The surface this binder covers on its target, a SnoaL-like protein, combines one face of a long C-terminal helix with a short helical stretch beside it and the edge of the N-terminal segment. Every structure and binding outcome here is a computed prediction rather than a measurement.

Target sequence: MSTARTVTLEELTRALRDAWDADTCAPEDRPAWSPQNPARGQCITTVLVVHDFLGGELVRGEVHVGGQQVDYHWWNRLADGTEIDLTREQFGADELVTGRQMVERPTGPHRVEREYERLSTRVLDRLDAADDPKTR

Starting minibinder: MLTLKYRFPGVPAAIFVDESGSVVVVIDPDAPNYEHLVEFFRRYYEERGRRHEVIAADELTDPDRYPPEVAAAIREYLREWRRARRRRQ

The predicted pose of the binder on its target:
């Protein structure tokens, strides 16, 4: 009996959440990462993995603390117009996300390349394990 | 947390696995990171010793060469991919 599937948003979300760790976040956010906020620092690596499987567009906004921009925030807009922000929960009440700009996916090396590939590999490992007949 | 069912056609990478554990990865040739996806999936499955094929959606012209349930799933994916491609034009 053959088993065939495409990656779904639900499957991808579960795999991403299970894969998030200190070594899959942006390097500058690693000191702030903890198991109590596993989404912290994960927005850039996560949007790249989501884009690999679900396509669509990358969206960028600004993060403000006390009226001053302190960072950018990234999320996805799927082809049907649905916006998916899996890492919005990383922010505390004092961190305000504003604005939105559609941006092109970079095609070359980027500053989170190592972390992105680590996250992508762990996600695929989890998707692959879920399909293994031995684990059913 | 936002949880959505799959709703959009033409996903950049679709993974199909048969009963033997053999993998077919079908990749949208229009994906902006197409070459990266091809190299990533080939390396990923090769390093793990998995039987696999990585193929562009527009080059997969004979789905019937796969087991029936996999072929049916691939044909459905290809229909969705073609619809999405036409809408982009």
């Amino acid at each position: 009996m053959s088993t065939a599937r495409t990656v779904t948003l639900e499957e991808l979300t579960r795999a991403l959440r299970d894969a998030w760790d200190a070594d899959t976040c942006a390097p500058e956010d690693r000191p702030a990462w903890s198991p109590q906020n596993p989404a912290r620092g994960q927005c850039i690596t996560t949007v790249l993995v989501v884009h690999d499987f679900l396509g669509g567009e990358l969206v960028r906004g600004e993060v403000h603390v006390g009226g001053q921009q302190v960072d950018y925030h990234w999320w996805n807009r799927l082809a049907d117009g649905t916006e998916i922000d899996l890492t919005r929960e990383q922010f505390g009440a004092d961190e305000l996300v504003t604005g939105r700009q559609m941006v092109e996916r970079p095609t070359g090396p980027h500053r989170v390349e190592r972390e992105y590939e680590r996250l992508s590999t762990r996600v695929l490992d989890r998707l692959d394990a879920a399909d293994d007949p031995k684990t059913r | 947390m936002l949880t959505l069912k799959y709703r959009f056609p033409g996903v950049p990478a679709a993974i199909f696995v048969d009963e033997s554990g053999s993998v077919v990865v079908v990749i949208d040739p229009d994906a902006p990171n197409y070459e990266h996806l091809v190299e990533f999936f080939r390396r990923y499955y090769e390093e793990r010793g998995r039987r696999h094929e990585v193929i562009a959606a527009d080059e997969l012209t004979d789905p019937d060469r796969y087991p029936p349930e996999v072929a049916a799933a691939i044909r459905e994916y290809l229909r969705e991919w073609r619809r999405a491609r036409r809408r982009r034009q």

At the outset, the binder's first helix lays F40, F41 and Y44 against target L124, while binder R48 and R50 form salt bridges with target D125 and D128. Binder F8, P12 and N33 meet the target's D52 to G55 stretch. Each round mutates the binder and compares the variant with the incumbent, the best design so far.

Round 1 tries R to A at position 7, A to G at position 14 and Y to R at position 44. Should these be adopted, the target is predicted to be held more weakly. The variant cannot be placed reliably. Of the three original residues, only Y44 has steady contacts, covering target T121, L124 and D125 and hydrogen bonding to D125, so losing its ring is the likeliest cause.

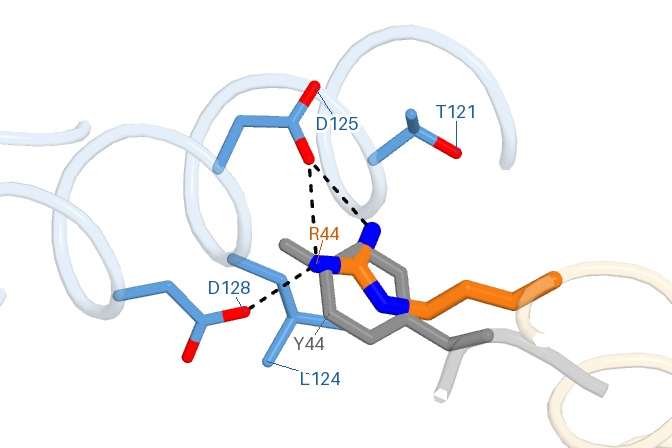
Y to R at position 44 near target T121, L124 and D125, with the old side chain gray, the new one orange and target residues blue. Here and below, any dashes link polar atoms that lie close in one sampled model; a bond that most other predictions lack is treated as absent in the text.

Round 2 looks at M to D at position 1, T to R at position 3 and F to M at position 8. The predicted call is enhanced binding, so all three carry forward. Positions 1 and 3 make no steady contact before or after. Loop position 8 trades target L54 for L78 and A79, which flexible methionine may reach more easily, though the mutations share the credit.

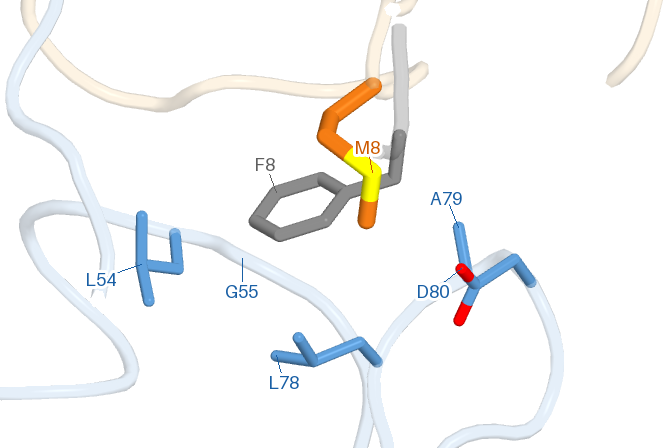
F to M at position 8 near target L54, L78 and A79.

Round 3 combines M to K at position 8 with Y to E at position 45. The modelled complex binds far less tightly than the incumbent. The binder shifts, and K8 only grazes target T6 and L54. Helix position 45 loses its light contact with target L124 and D128, and a glutamate so near that aspartate may be repelled.

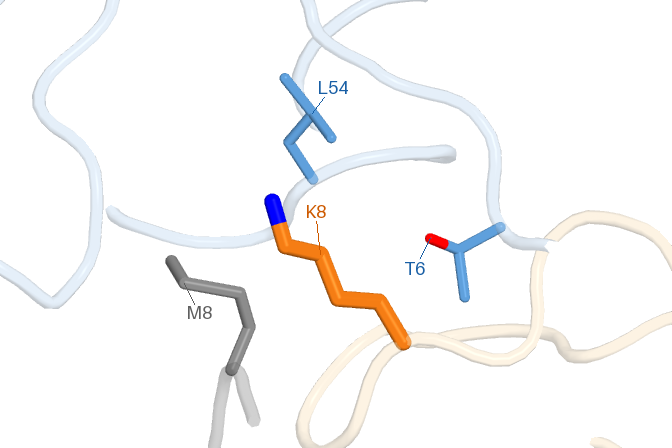
M to K at position 8 near target T6 and L54.

Round 4 brings F to L at position 41 and R to Q at position 48. With these, the target is expected to be held more weakly. The smaller leucine hardly reaches target L124, and neutral glutamine cannot keep the salt bridge to target D125. Either loss could loosen the helix, and the binder does change position.

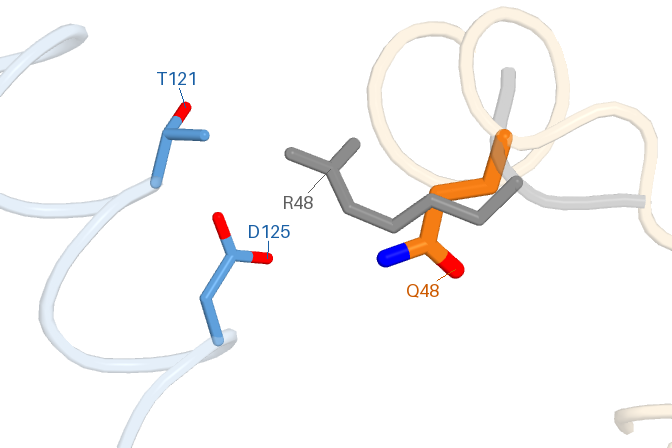
R to Q at position 48 near target T121 and D125.

Round 5 tests G to Y at position 10 and A to Y at position 73. The prediction is reduced binding. Y10 rests on target G55 and Y73 keeps the contact with target A4. However, the binder moves, breaking its N33 hydrogen bond to target D52 and its R43 salt bridge to target E117. The rings may simply be too bulky.

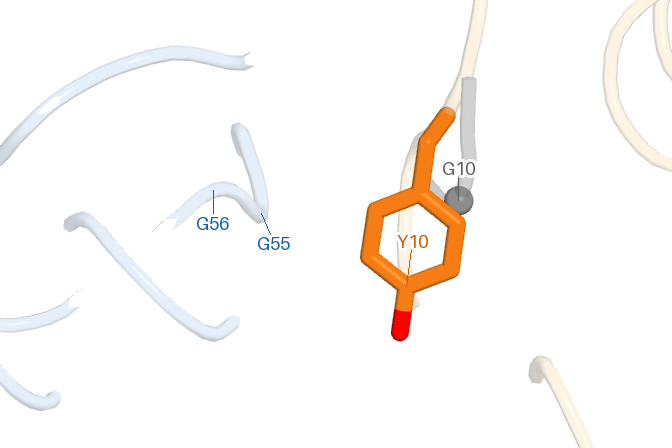
G to Y at position 10 near target G55 and G56.

Round 6 pairs N to P at position 33 with R to L at position 50. The computed complex is much weaker than the incumbent. Proline sits against target H51 and R105 but gives up the hydrogen bond to D52. Leucine forfeits the salt bridge to target D128 and gains nothing, plausibly a costly trade beside an acidic surface.

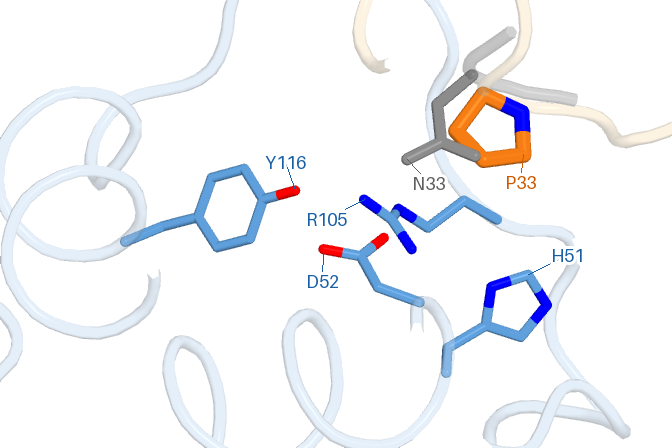
N to P at position 33 near target H51, D52 and R105.

Round 7 tries P to L at position 32 and R to E at position 50. Should these be adopted, the predicted hold on the target is far weaker. No trustworthy binding position emerges. The incumbent's P32 lies against target H51 and R105, and its R50 pairs with target D128. Two large drops now involve R50, suggesting its positive charge matters, though neither isolates it.

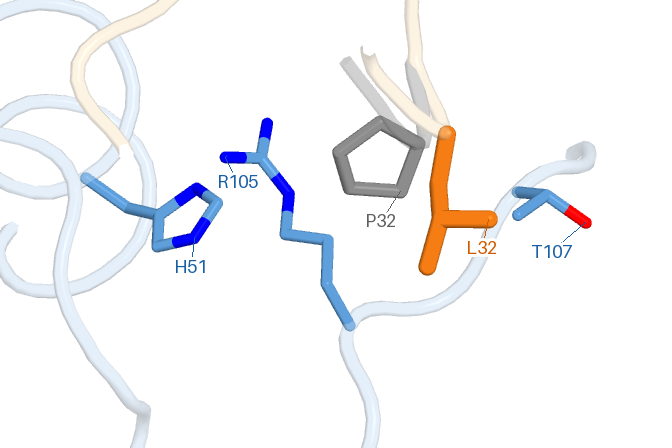
P to L at position 32, overlaid on the earlier pose near target H51, R105 and T107.

Round 8 looks at Y to L at position 6, V to I at position 17 and E to D at position 69. The predicted call is reduced binding. Position 6 exchanges its hydrogen bond to target D80 for nonpolar contact with V7 and F53. I17 brushes target D128 and D69 meets target S2, but these apparently do not compensate, and binder Y44 stops packing against target D125.

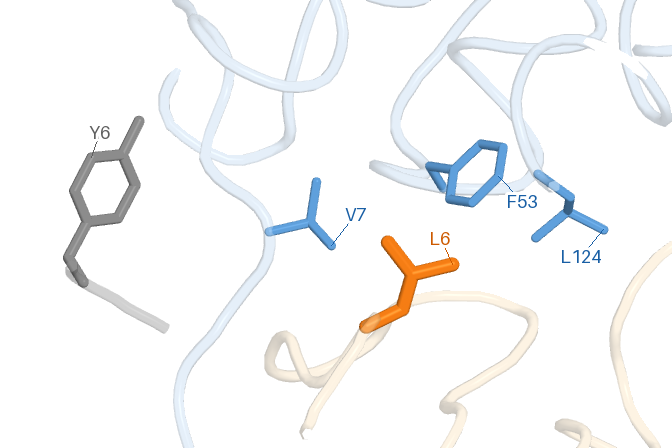
Y to L at position 6 near target V7, F53 and L124.

Round 9 combines P to K at position 32 with F to M at positions 40 and 41. The modelled complex binds less tightly than the incumbent. K32 leaves target H51 and R105 for a salt bridge with E104. M41 still reaches target L124, but M40 keeps only faint contacts, suggesting that a broad ring covers target S120 and L124 better.

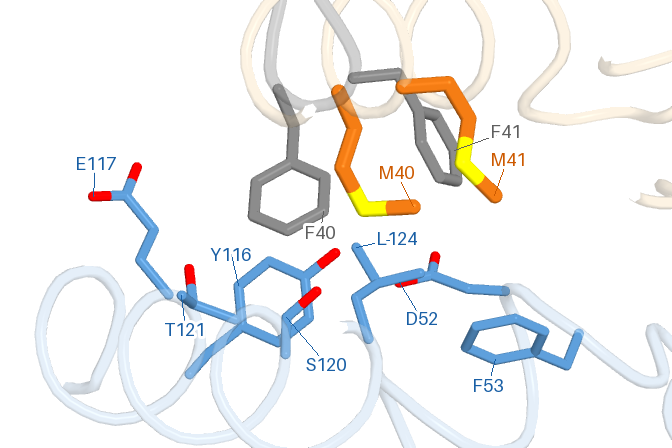
F to M at positions 40 and 41 near target Y116, S120 and L124.

Round 10 brings R to Y at position 3, Y to F at position 6 and M to I at position 8. With these, the target is expected to be held much more weakly. Y3 just skims target T3. F6, lacking a hydroxyl, leaves target D80 for F53, while I8 leaves target L78 and A79 for L54. Abandoning that patch may contribute, but the contacts do not clearly explain so large a drop.

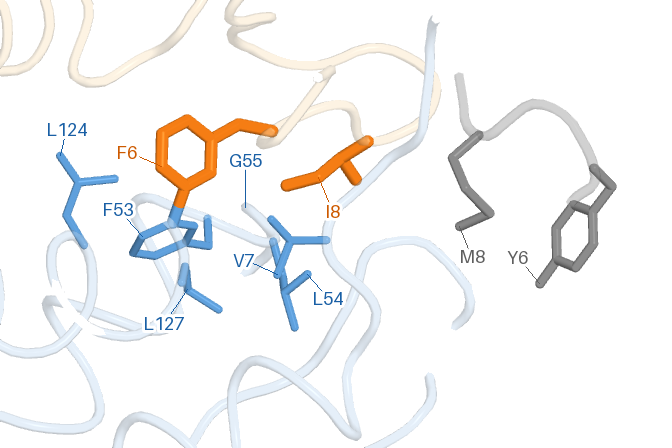
Y to F at position 6 and M to I at position 8 near target F53 and L54.

Round 11 tests E to M at position 19 and N to Y at position 33. The prediction is weaker binding. M19 has only glancing contact with the target's N-terminus, while Y33 hydrogen bonds to target H51 instead of D52. The large ring may displace the binder, whose H36, L37 and Y44 all lose packing along the first helix.

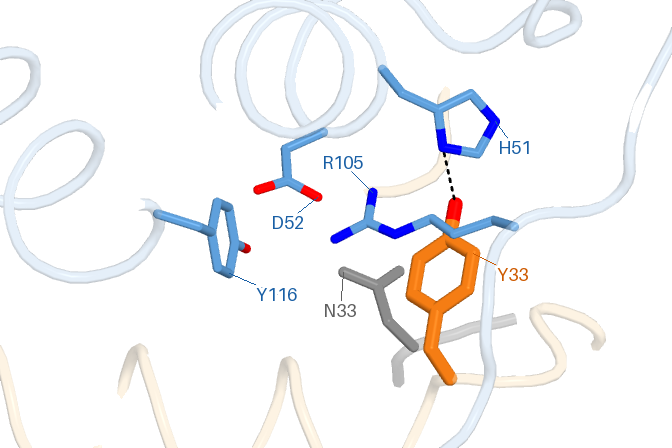
N to Y at position 33 near target H51, D52 and R105.

Round 12 pairs D to M at position 1 with A to V at position 13. The computed complex binds more tightly than the incumbent and replaces it. The restored M1 has no steady contact. V13, on a strand, lightly touches target T6 and F53 as well as D52, and neighbouring P12 settles onto target F53 and L54. A little more hydrophobic bulk may suit this spot.

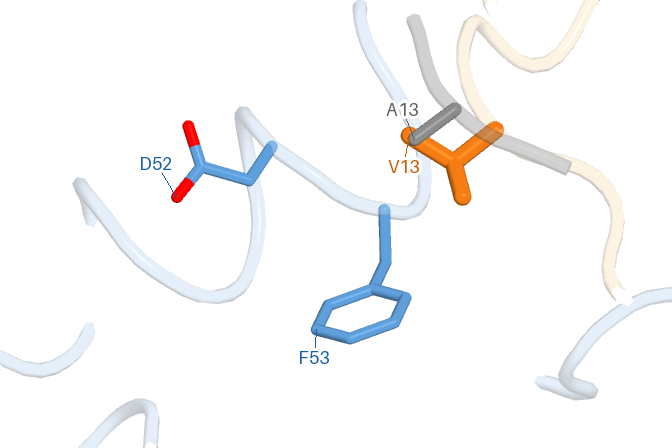
A to V at position 13 near target D52 and F53.

Round 13 tries L to I at position 4, Y to L at position 6 and V to I at position 17. Should these be adopted, the target is predicted to be held more weakly. I4 gains contact with target D128, and L6 with target V7 and F53. In the shifted pose, though, position 17 loses its backbone hydrogen bond to target T3 and binder F40 leaves target T121, which may outweigh the gains.

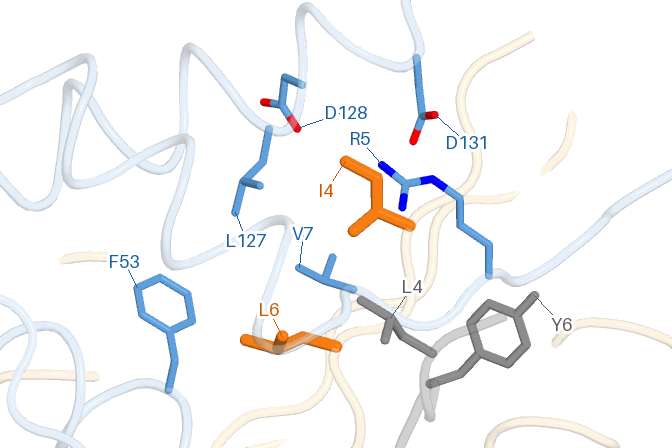
L to I at position 4 and Y to L at position 6 near target V7, F53 and D128.

Round 14 looks at V to A at position 11 and P to V at position 12. The predicted call is essentially no change, so the incumbent stays. Both new residues form backbone hydrogen bonds with target D52, but position 11 gives up packing on target T6 and L54, and binder H36 loses its hydrogen bond to target Y116. Gains and losses seem to cancel.

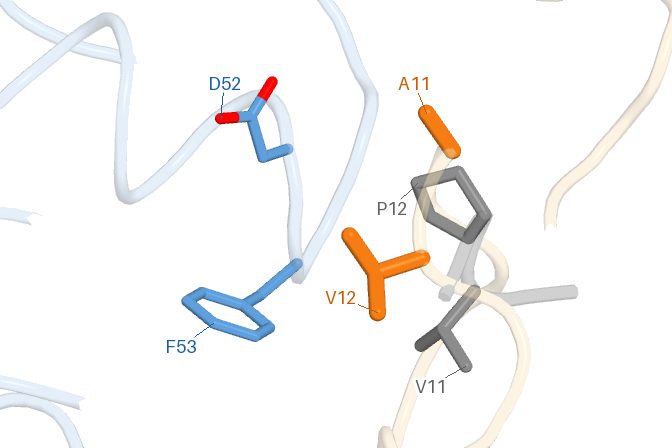
V to A at position 11 and P to V at position 12 near target D52 and F53.

Round 15 combines Y to L at position 44 with E to R at position 69. The modelled complex binds far less tightly than the incumbent. As in round 1, a variant lacking Y44 has no dependable placement. Leucine is hydrophobic but cannot reproduce tyrosine's hydrogen bonds around target L124 and D125. E69 merely rests on target S2, making it the less likely cause.

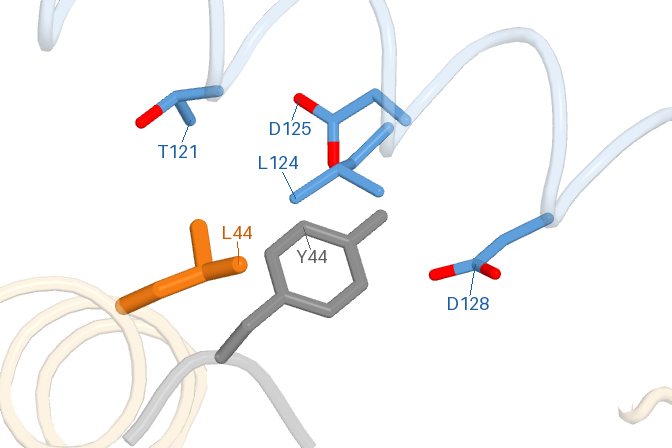
Y to L at position 44 near target T121, L124 and D125.

Round 16 brings K to Y at position 5 and M to A at position 8. With these, the target is expected to be held more tightly, and both are kept. As the binder shifts, a strand lysine that only grazed target T8 becomes a ring nestled against target V7, F53 and L127. That hydrophobic contact probably outweighs position 8's lost packing on target L78 and D80.

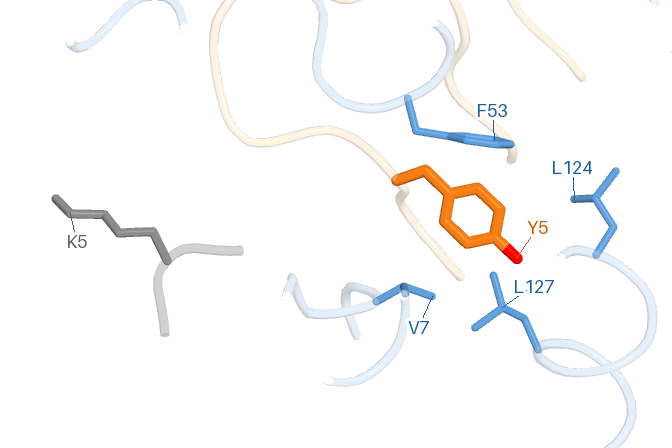
K to Y at position 5 near target V7, F53 and L127.

Round 17 tests Y to G at position 5 and R to K at position 7. The prediction is reduced binding. Glycine makes a backbone hydrogen bond to target T6 but leaves the hydrophobic patch unfilled, consistent with the ring being useful. K7 also gives up arginine's salt bridge to target D80, resting on T6 instead.

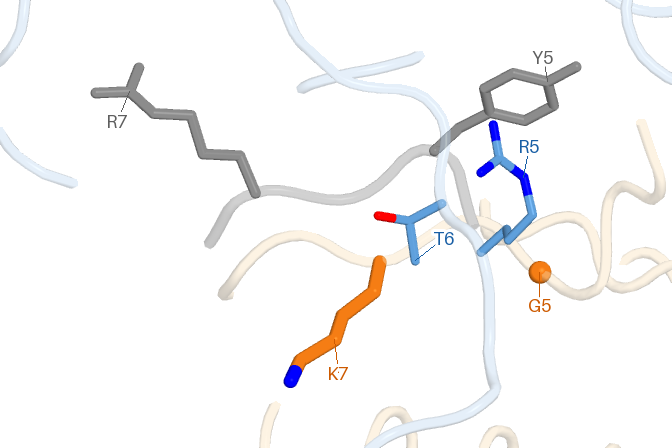
Y to G at position 5 and R to K at position 7 near target R5 and T6.

Round 18 combines P to G at position 9, N to D at position 33 and I to V at position 55. The computed complex binds more tightly than the incumbent and takes its place. Positions 9 and 55 have no steady target contact either way. D33 leaves target D52, lying against T107 and hydrogen bonding to the G108 backbone. A small carboxylate suits a backbone amide, although changes in the binder's own shape could also contribute.

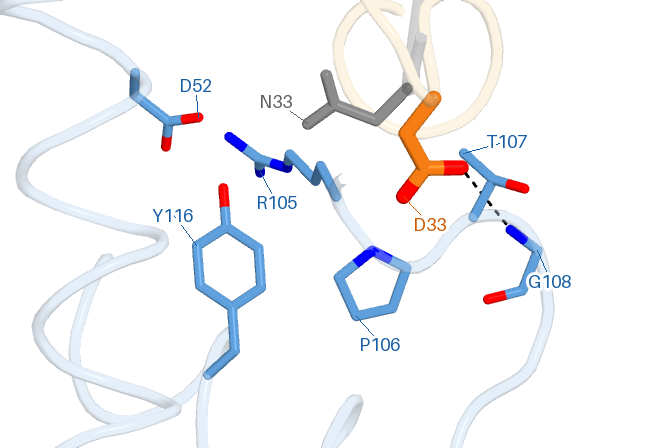
N to D at position 33 near target D52, T107 and G108.

Round 19 tries L to F at position 2, R to Y at position 3 and V to T at position 11. Should these be adopted, the predicted hold on the target is far weaker. F2 keeps a backbone hydrogen bond to target R5 but loses the one to T3. Y3 forfeits the salt bridge that R3 now makes with target D131, and polar T11 lets go of target F53 and L54. Any of these could unseat the binder, which shifts.

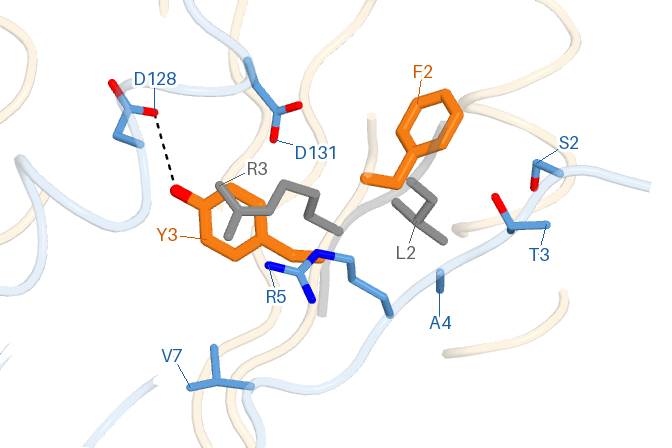
L to F at position 2 and R to Y at position 3 near target T3, R5 and D131.

The best design overall is the round 18 variant, which carries the mutations kept from rounds 2, 12, 16 and 18. Its interface is modelled confidently, and it is predicted to bind far better than the start.

Final sequence: MLRLYYRAGGVPVAIFVDESGSVVVVIDPDAPDYEHLVEFFRRYYEERGRRHEVVAADELTDPDRYPPEVAAAIREYLREWRRARRRRQ

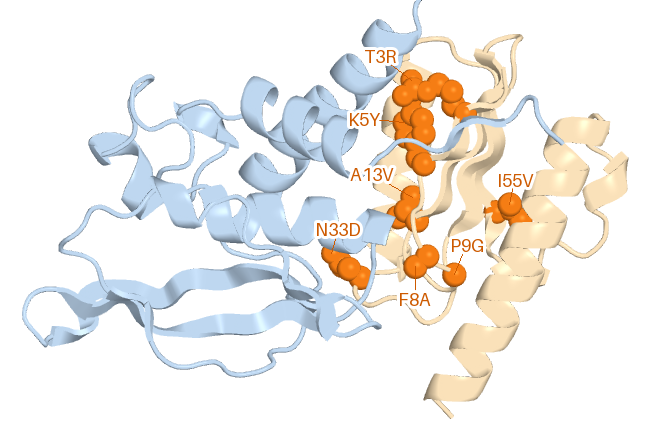
The whole final complex, with the target pale blue, the binder pale orange and side chains that differ from the start as orange spheres.

For this target, the predictions favor a hydrophobic centre with positive charges along its edge, bearing in mind that no mutation is tested alone. Binder F40, F41 and Y44 supply aromatic cover for target L124, with Y44 also hydrogen bonding to D125. Binder Y5 adds a ring against target V7, F53 and L127, while V11 and V13 provide compact nonpolar contact around target F53. Binder arginines at positions 3, 43, 48 and 50 pair with target D131, E117, D125 and D128, respectively.

The models also favor keeping the backbone hydrogen bonds from binder L2 and L4 to the target's N-terminal strand, along with proline at binder position 32 and a small polar residue such as aspartate at 33. They argue against replacing the central aromatics, removing or reversing positive charge beside the target's aspartates, and putting bulky rings at binder positions 3, 10 or 33.